# Designing a minibinder against phosphoglycerate mutase

The target is a bacterial phosphoglycerate mutase. Its binding site is built mostly from loops and helices, with aromatic side chains set among charged ones.

Target sequence: MNKLAYQHYSVTADLLEKVPSDRAVVILLRHSIRDELPPDGIGYMLPITEEGKQQGAKFGQILGDRLKTLHSSPLARCVETAEALNKGAGLDLPITEDRLLGDPGAFVIDGEIAWSNWERLGSKGVMRHLVTENDALPGMARPGEAAHRLVSHMLAASENRLGVHVFVTHDSLVMATAARLLGEPLDQGSYPDYLEGVFFWQGDGGIHTAYRSWFSVREPLLAGL

The starting design is a 63-residue minibinder with three helices: SEERRERLKRRMKELAKEEGISMLEAAERVEEEIRRFEEDPEEALRLLKELKRIAFSYGLKEK

Predicted complex (target, then binder):
Amino acid sequence: MNKLAYQHYSVTADLLEKVPSDRAVVILLRHSIRDELPPDGIGYMLPITEEGKQQGAKFGQILGDRLKTLHSSPLARCVETAEALNKGAGLDLPITEDRLLGDPGAFVIDGEIAWSNWERLGSKGVMRHLVTENDALPGMARPGEAAHRLVSHMLAASENRLGVHVFVTHDSLVMATAARLLGEPLDQGSYPDYLEGVFFWQGDGGIHTAYRSWFSVREPLLAGL
Amino acid sequence: SEERRERLKRRMKELAKEEGISMLEAAERVEEEIRRFEEDPEEALRLLKELKRIAFSYGLKEK
Repeated sequence: MNKLAYQHYSVTADLLEKVPSDRAVVILLRHSIRDELPPDGIGYMLPITEEGKQQGAKFGQILGDRLKTLHSSPLARCVETAEALNKGAGLDLPITEDRLLGDPGAFVIDGEIAWSNWERLGSKGVMRHLVTENDALPGMARPGEAAHRLVSHMLAASENRLGVHVFVTHDSLVMATAARLLGEPLDQGSYPDYLEGVFFWQGDGGIHTAYRSWFSVREPLLAGL
Repeated sequence: SEERRERLKRRMKELAKEEGISMLEAAERVEEEIRRFEEDPEEALRLLKELKRIAFSYGLKEK
């Protein structure tokens, strides 16, 4: 009798089969499995688990030679996820650390000013604002603009190289960016799982987005309006 | 309290400037300082909880 461990990458791997194979495709990907953060710790250096390394490597193997560039939030769990993808794919790609992916991420402009938003609204309140409201919270970017800028940044960083370009980040960035590019508020408290990601590519009609069962096409953000 | 918050923010700013690191990286250093040097365990816990609330805006998430 076998009990199969849940493969956290499975939703993302299934989507990979539905995205184009003839152009650059970006994945904004939540890091792999970590232990629970202690209630009194920052967790900047908290690593992914051994199972997290294994599942990261299995997803890396599925990506294989399609994997072209790796980018990561500077937090240890994101870097280690990118390392696991490299190992699984049998590659040794450089991992580009990117502070739009975390510390502080694309939605925070000035953390000194922004910190009080969590005190006032709670984590759920801030997240609801990021997925539903148009105005900027103090010290934070306008959510729709930040999401579109992040996607444009990732597409530009891929340099139109055929293959998959992976950007490892945190659950809040995946959720807010997916919500804004899909036009869906994604507010059921259903955060992305470990190794769950949203896909973006340039195609007919603009930027294509795929997340779980949702697909959308949006015109690019117009520079200089 | 507010005095603890301002003390922590000041220390984080000092470390960030001195070492050329981010505020979240500085918060990790301040956590280590509290754990190593605060002799009163109840005060240490209060400081750590306040530090975590400050750090949320620098990319720390509850999940």

All structures and outcomes here are computed predictions, with no measured affinities behind them. Each variant makes one substitution in the binder and is compared with the running best.

1. Is Leu24 to Lys favourable for binding? Prediction: unfavourable. In the binder's second helix, Leu24 rests against target Tyr44 and Asp103. With lysine, the binder cannot be placed reliably, suggesting that nonpolar packing matters more here than a charge complementary to the aspartate.

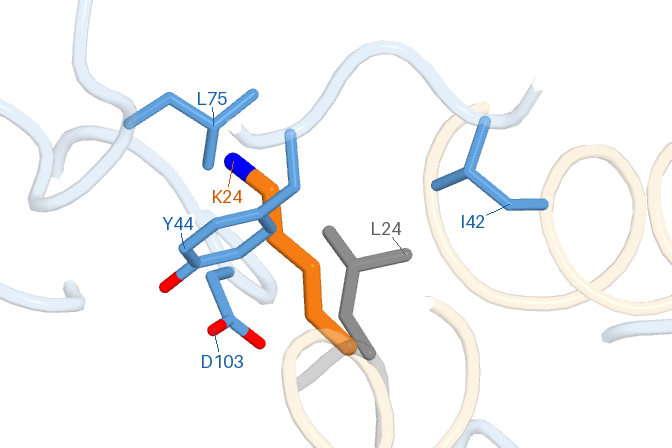
Leu24 to Lys laid onto the earlier pose, with the old side chain gray, the new one orange, and target Ile42, Tyr44, Leu75 and Asp103 blue. Each close-up shows one of several predicted models, with close polar atoms joined by dashes; some don't hold up in repeat predictions, and the text doesn't count them.

2. Where does Lys61 to Gln stand relative to the running best? Prediction: ahead, and it is carried forward. Both side chains, in the binder's tail, graze target Asp171 and Ser172, and glutamine also brushes target Trp118. Binder Lys63 gains a backbone hydrogen bond to target His31, so the tail may sit better, although binder Leu45 loses its packing against target Asp40.

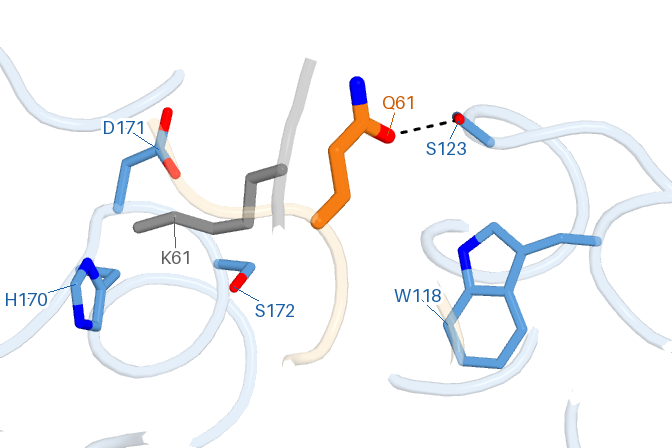
Lys61 to Gln, with target Trp118, Asp171 and Ser172.

3. Would Ser57 to Tyr hurt the binder's grip? Prediction: yes, it would weaken binding. This third-helix serine hydrogen-bonds to the backbone of target Gly111 and nestles against target Ala114, Trp115 and Trp118. Tyrosine keeps only the tryptophan contacts, probably because its ring is too large for the niche.

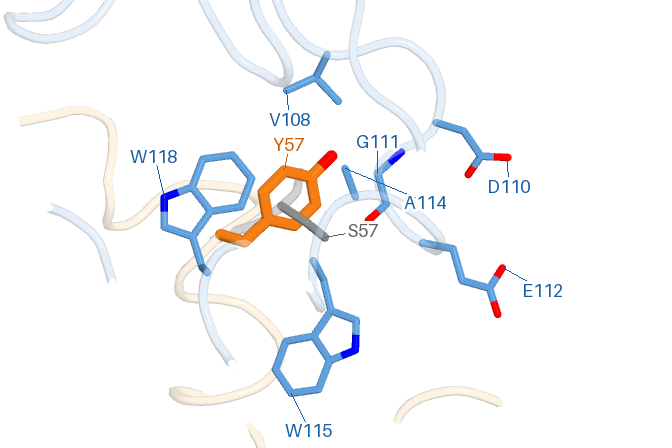
Ser57 to Tyr, with target Gly111, Ala114, Trp115 and Trp118.

4. How does Tyr58 to Val compare with the running best in affinity? Prediction: it falls far short. Tyrosine lies against target Gly111 and hydrogen-bonds to the backbone of target Glu112. Valine, short and lacking a hydroxyl, meets target Trp115 instead, and the binder shifts. The tyrosine may help hold the third helix in position.

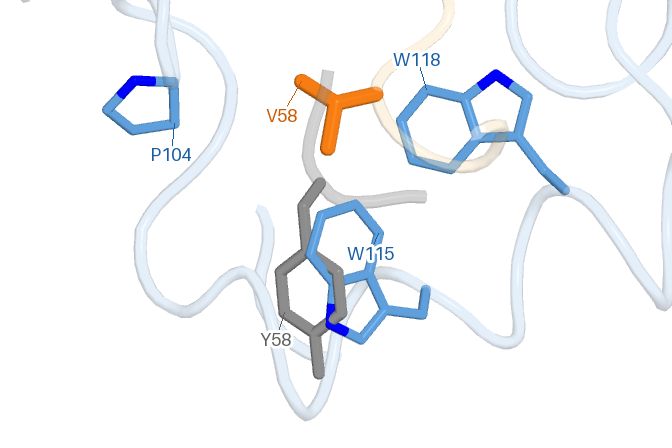
Tyr58 to Val, the old binder laid onto the new pose, with target Pro104, Trp115 and Trp118.

5. Which binds more strongly, Glu25 to Met or the running best? Prediction: the variant, which becomes the running best. Both side chains lean from the second helix onto target Tyr44, but glutamate also brings a negative charge close to target Asp103. Methionine plausibly relieves that repulsion while preserving the packing.

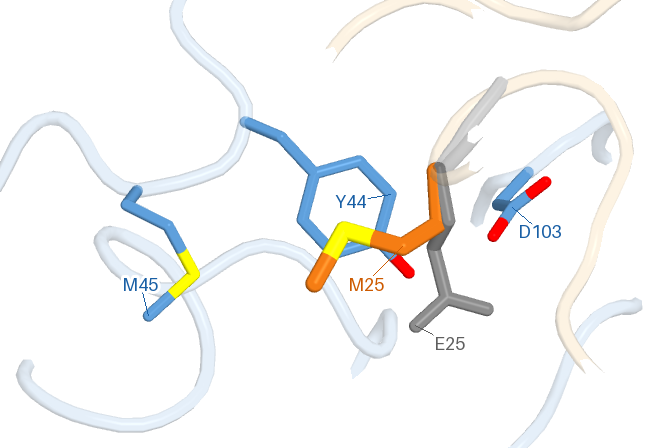
Glu25 to Met, with target Tyr44, Met45 and Asp103.

6. Is Met25 to Phe favourable or unfavourable? Prediction: strongly unfavourable. Methionine sits against target Tyr44, whereas phenylalanine leaves the binder without a dependable pose. A rigid ring may not fit where a flexible chain does.

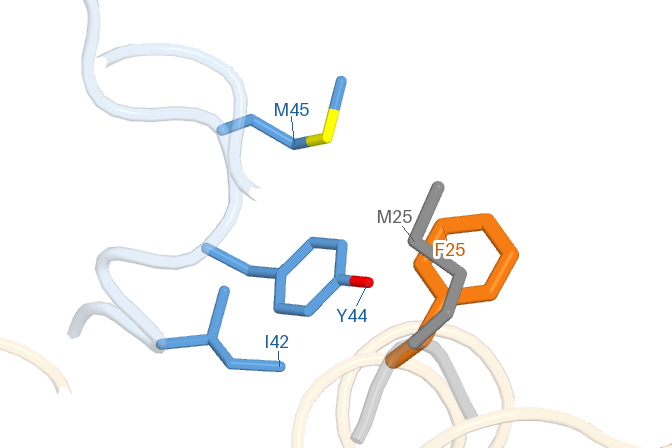
Met25 to Phe, with target Ile42, Tyr44 and Met45.

7. Where does Glu31 to Phe stand against the running best? Prediction: far behind. From the second helix, glutamate contacts target Gly41 and hydrogen-bonds to the backbone of target Ile42. A phenyl ring cannot make that bond, which may be why no convincing complex emerges.

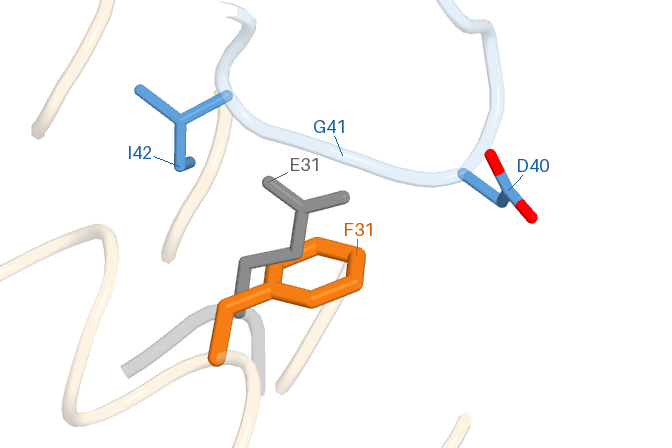
Glu31 to Phe, with target Asp40, Gly41 and Ile42.

8. Would Leu51 to Met loosen the binder's hold? Prediction: yes, greatly. This third-helix leucine only skims target Ile42, yet methionine makes the binder's placement uncertain. So light a contact does not explain the loss.

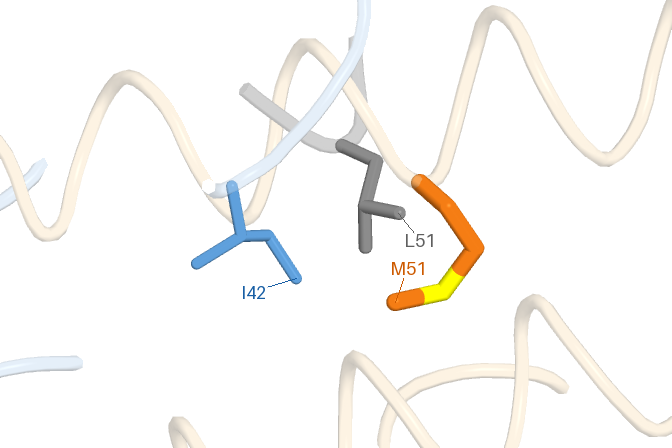
Leu51 to Met, with target Ile42.

9. How does Leu24 to Pro compare in affinity? Prediction: it falls well short of the running best. Leucine touches target Ile42, Tyr44 and Asp103, while proline keeps only Tyr44. Despite some new contacts elsewhere, the links from binder Ser22 to target Asp103 and binder Lys13 to target Glu112 disappear. Proline may both cover less surface and distort the start of the helix.

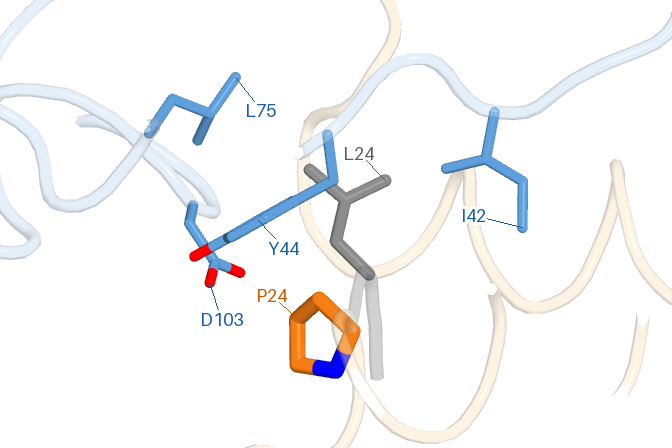
Leu24 to Pro, with target Ile42, Tyr44, Leu75 and Asp103.

10. Which binds more strongly, Leu45 to Gln or the running best? Prediction: neither; they look equivalent, and leucine stays. It just brushes target Asp40 from the third helix, and glutamine makes no lasting contact, so that touch seems to contribute little.

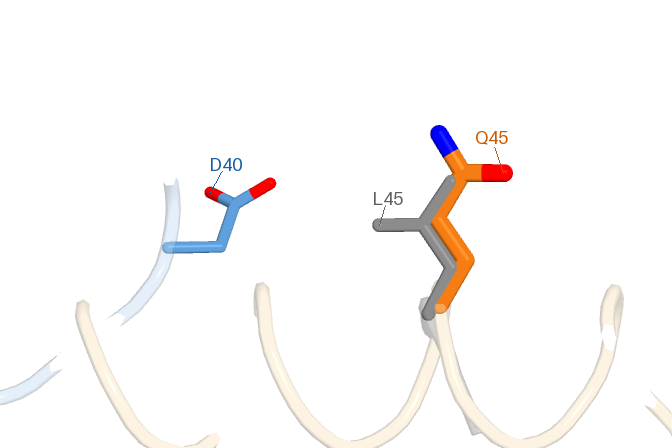
Leu45 to Gln, with target Asp40.

11. Is Leu48 to Asn favourable for binding? Prediction: highly unfavourable. Both residues merely graze target Asp40, so the direct contact offers no explanation. Elsewhere, binder Arg35 loses its hydrogen bond to that residue's backbone, and binder Ser57 loses packing against target Gly111 and Ala114. Asparagine, a poor helix former, may unsettle the third helix.

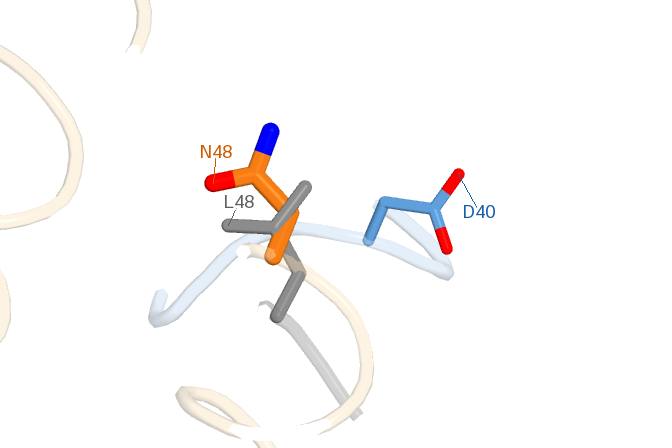
Leu48 to Asn, with target Asp40.

12. Where does Lys49 to His stand relative to the running best? Prediction: about level, so lysine stays. Histidine turns a glancing contact between the third helix and target Asp40 into a hydrogen bond. Competition from water may leave that bond with little net value.

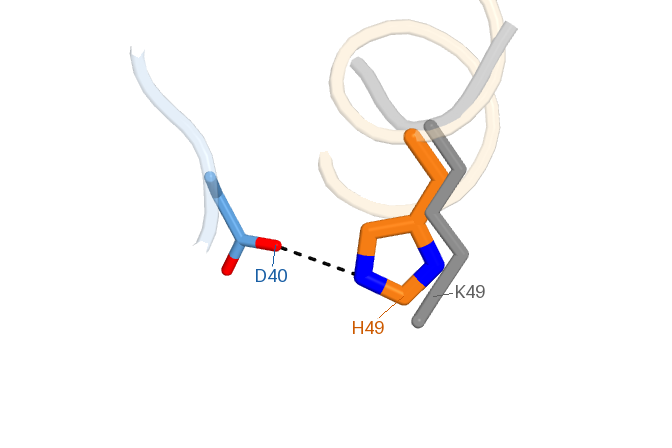
Lys49 to His, with target Asp40.

13. Would Phe56 to Asn hurt the binder's grip? Prediction: no, it would improve it, and the substitution is kept. Both side chains, late in the third helix, lie against target Trp118, and binder Gln61 now hydrogen-bonds to target Ser123. The smaller residue may give the tail room to settle.

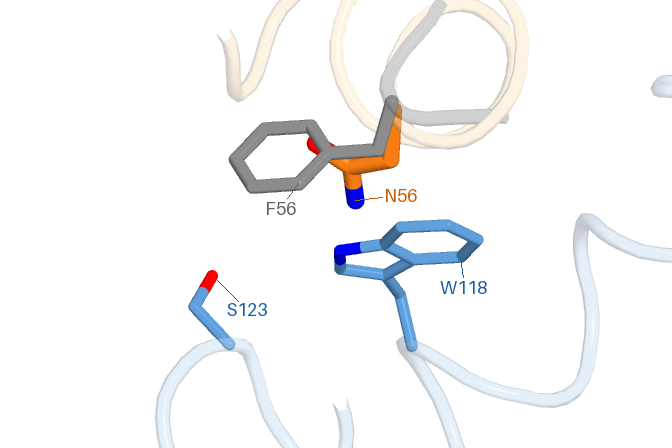
Phe56 to Asn, with target Trp118 and Ser123.

14. How does Lys63 to Gly compare with the running best? Prediction: it falls short. The binder's last residue keeps its backbone hydrogen bonds to target Arg30 and His31, but loses one to target Asp171, along with packing against target Leu37. Without a side chain, the tail's end is probably less firmly seated.

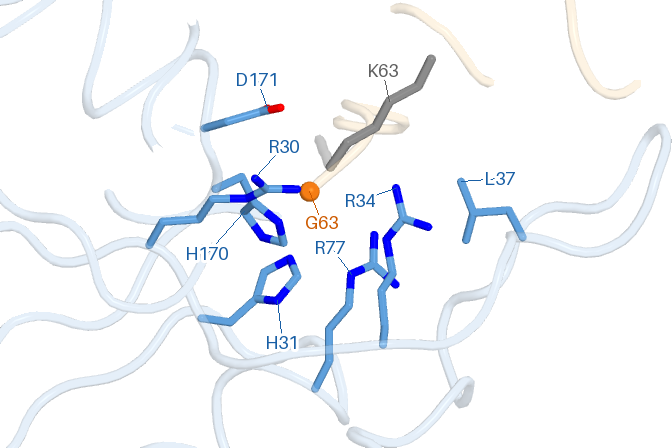
Lys63 to Gly, with target Arg30, His31, Leu37 and Asp171.

15. Which binds more strongly, Ser22 to Trp or the running best? Prediction: the running best, by a wide margin. Serine, in the loop before the second helix, hydrogen-bonds to target Asp103. Tryptophan yields no trustworthy pose, perhaps because it removes the hydroxyl and crowds the site.

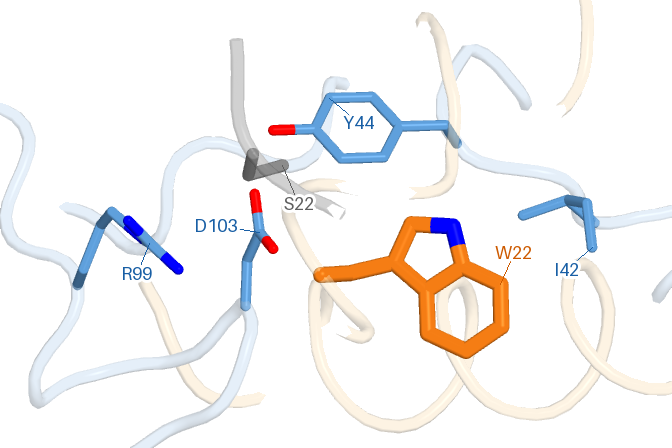
Ser22 to Trp laid onto the earlier pose, with target Tyr44, Arg99 and Asp103.

16. Is Lys13 to Asp favourable or unfavourable? Prediction: very unfavourable. This first-helix lysine forms a salt bridge with target Glu112. Aspartate puts two negative charges side by side, likely turning attraction into repulsion.

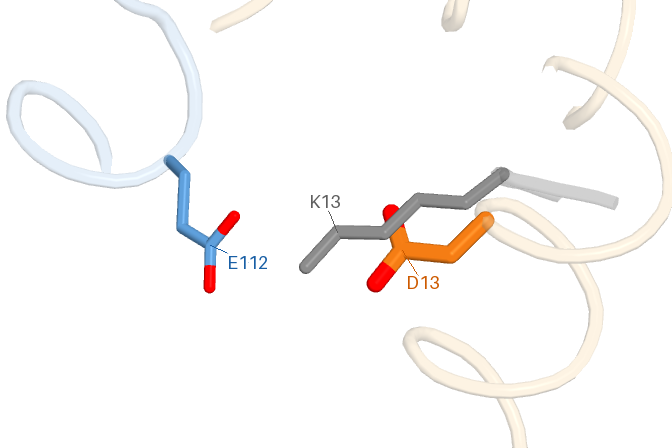
Lys13 to Asp, with target Glu112.

17. Where does Leu24 to His stand against the running best? Prediction: far behind. Leucine fits among target Ile42, Tyr44, Leu75 and Asp103, while histidine gives no clear binding pose. A polar ring seems a poor match for this largely hydrophobic patch.

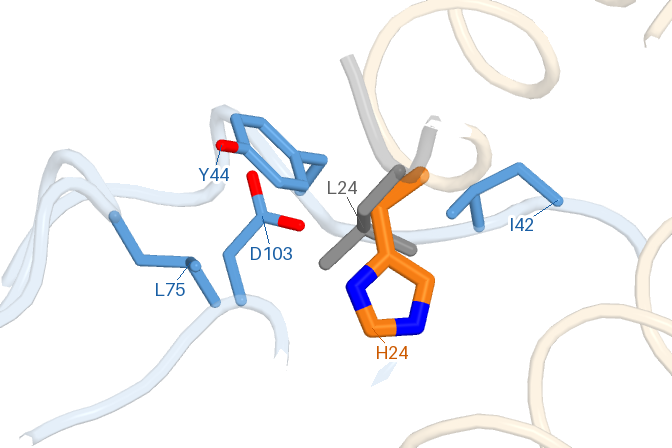
Leu24 to His, with target Ile42, Tyr44, Leu75 and Asp103.

18. Would Ser22 to His weaken the binder's hold? Prediction: yes, severely. Serine's hydrogen bond to target Asp103 gives way to an uncertain pose. Histidine can also donate hydrogen bonds, so size and geometry are the likelier problems, as with tryptophan.

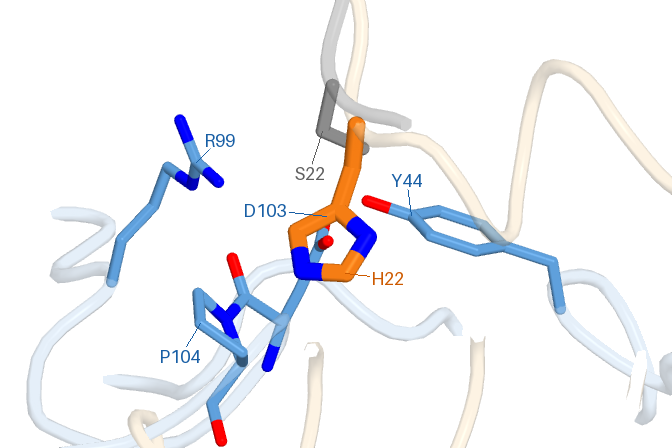
Ser22 to His laid onto the earlier pose, with target Tyr44, Arg99 and Asp103.

The best design overall combines Lys61 to Gln, Glu25 to Met and Phe56 to Asn. It is predicted to bind far better than the start, with a confidently modelled interface.

Final sequence: SEERRERLKRRMKELAKEEGISMLMAAERVEEEIRRFEEDPEEALRLLKELKRIANSYGLQEK

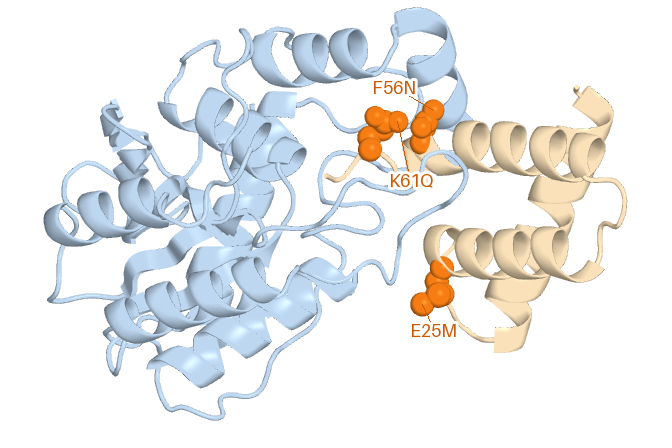
The final complex, with the target pale blue, the binder pale orange and the substituted side chains as orange spheres.

What does this target want from a binder? The predictions favour leucine at binder position 24 and a flexible, uncharged methionine at 25, both against target Tyr44. They also favour well-placed polar groups: a small serine at 22 for target Asp103, a positive charge at 13 for target Glu112, and binder Glu31, Ser57 and Tyr58 for hydrogen bonds to the target's backbone. Toward the binder's tail, they prefer asparagine at 56, glutamine at 61 and lysine over glycine at 63.

Binder Leu48 and Leu51 appear worth keeping despite their light contacts, whereas positions 45 and 49 tolerate the substitutions tried. The predictions argue against bulky rings at 22, 25, 31 and 57, polar residues or proline at 24, and negative charges beside target Asp103 or Glu112.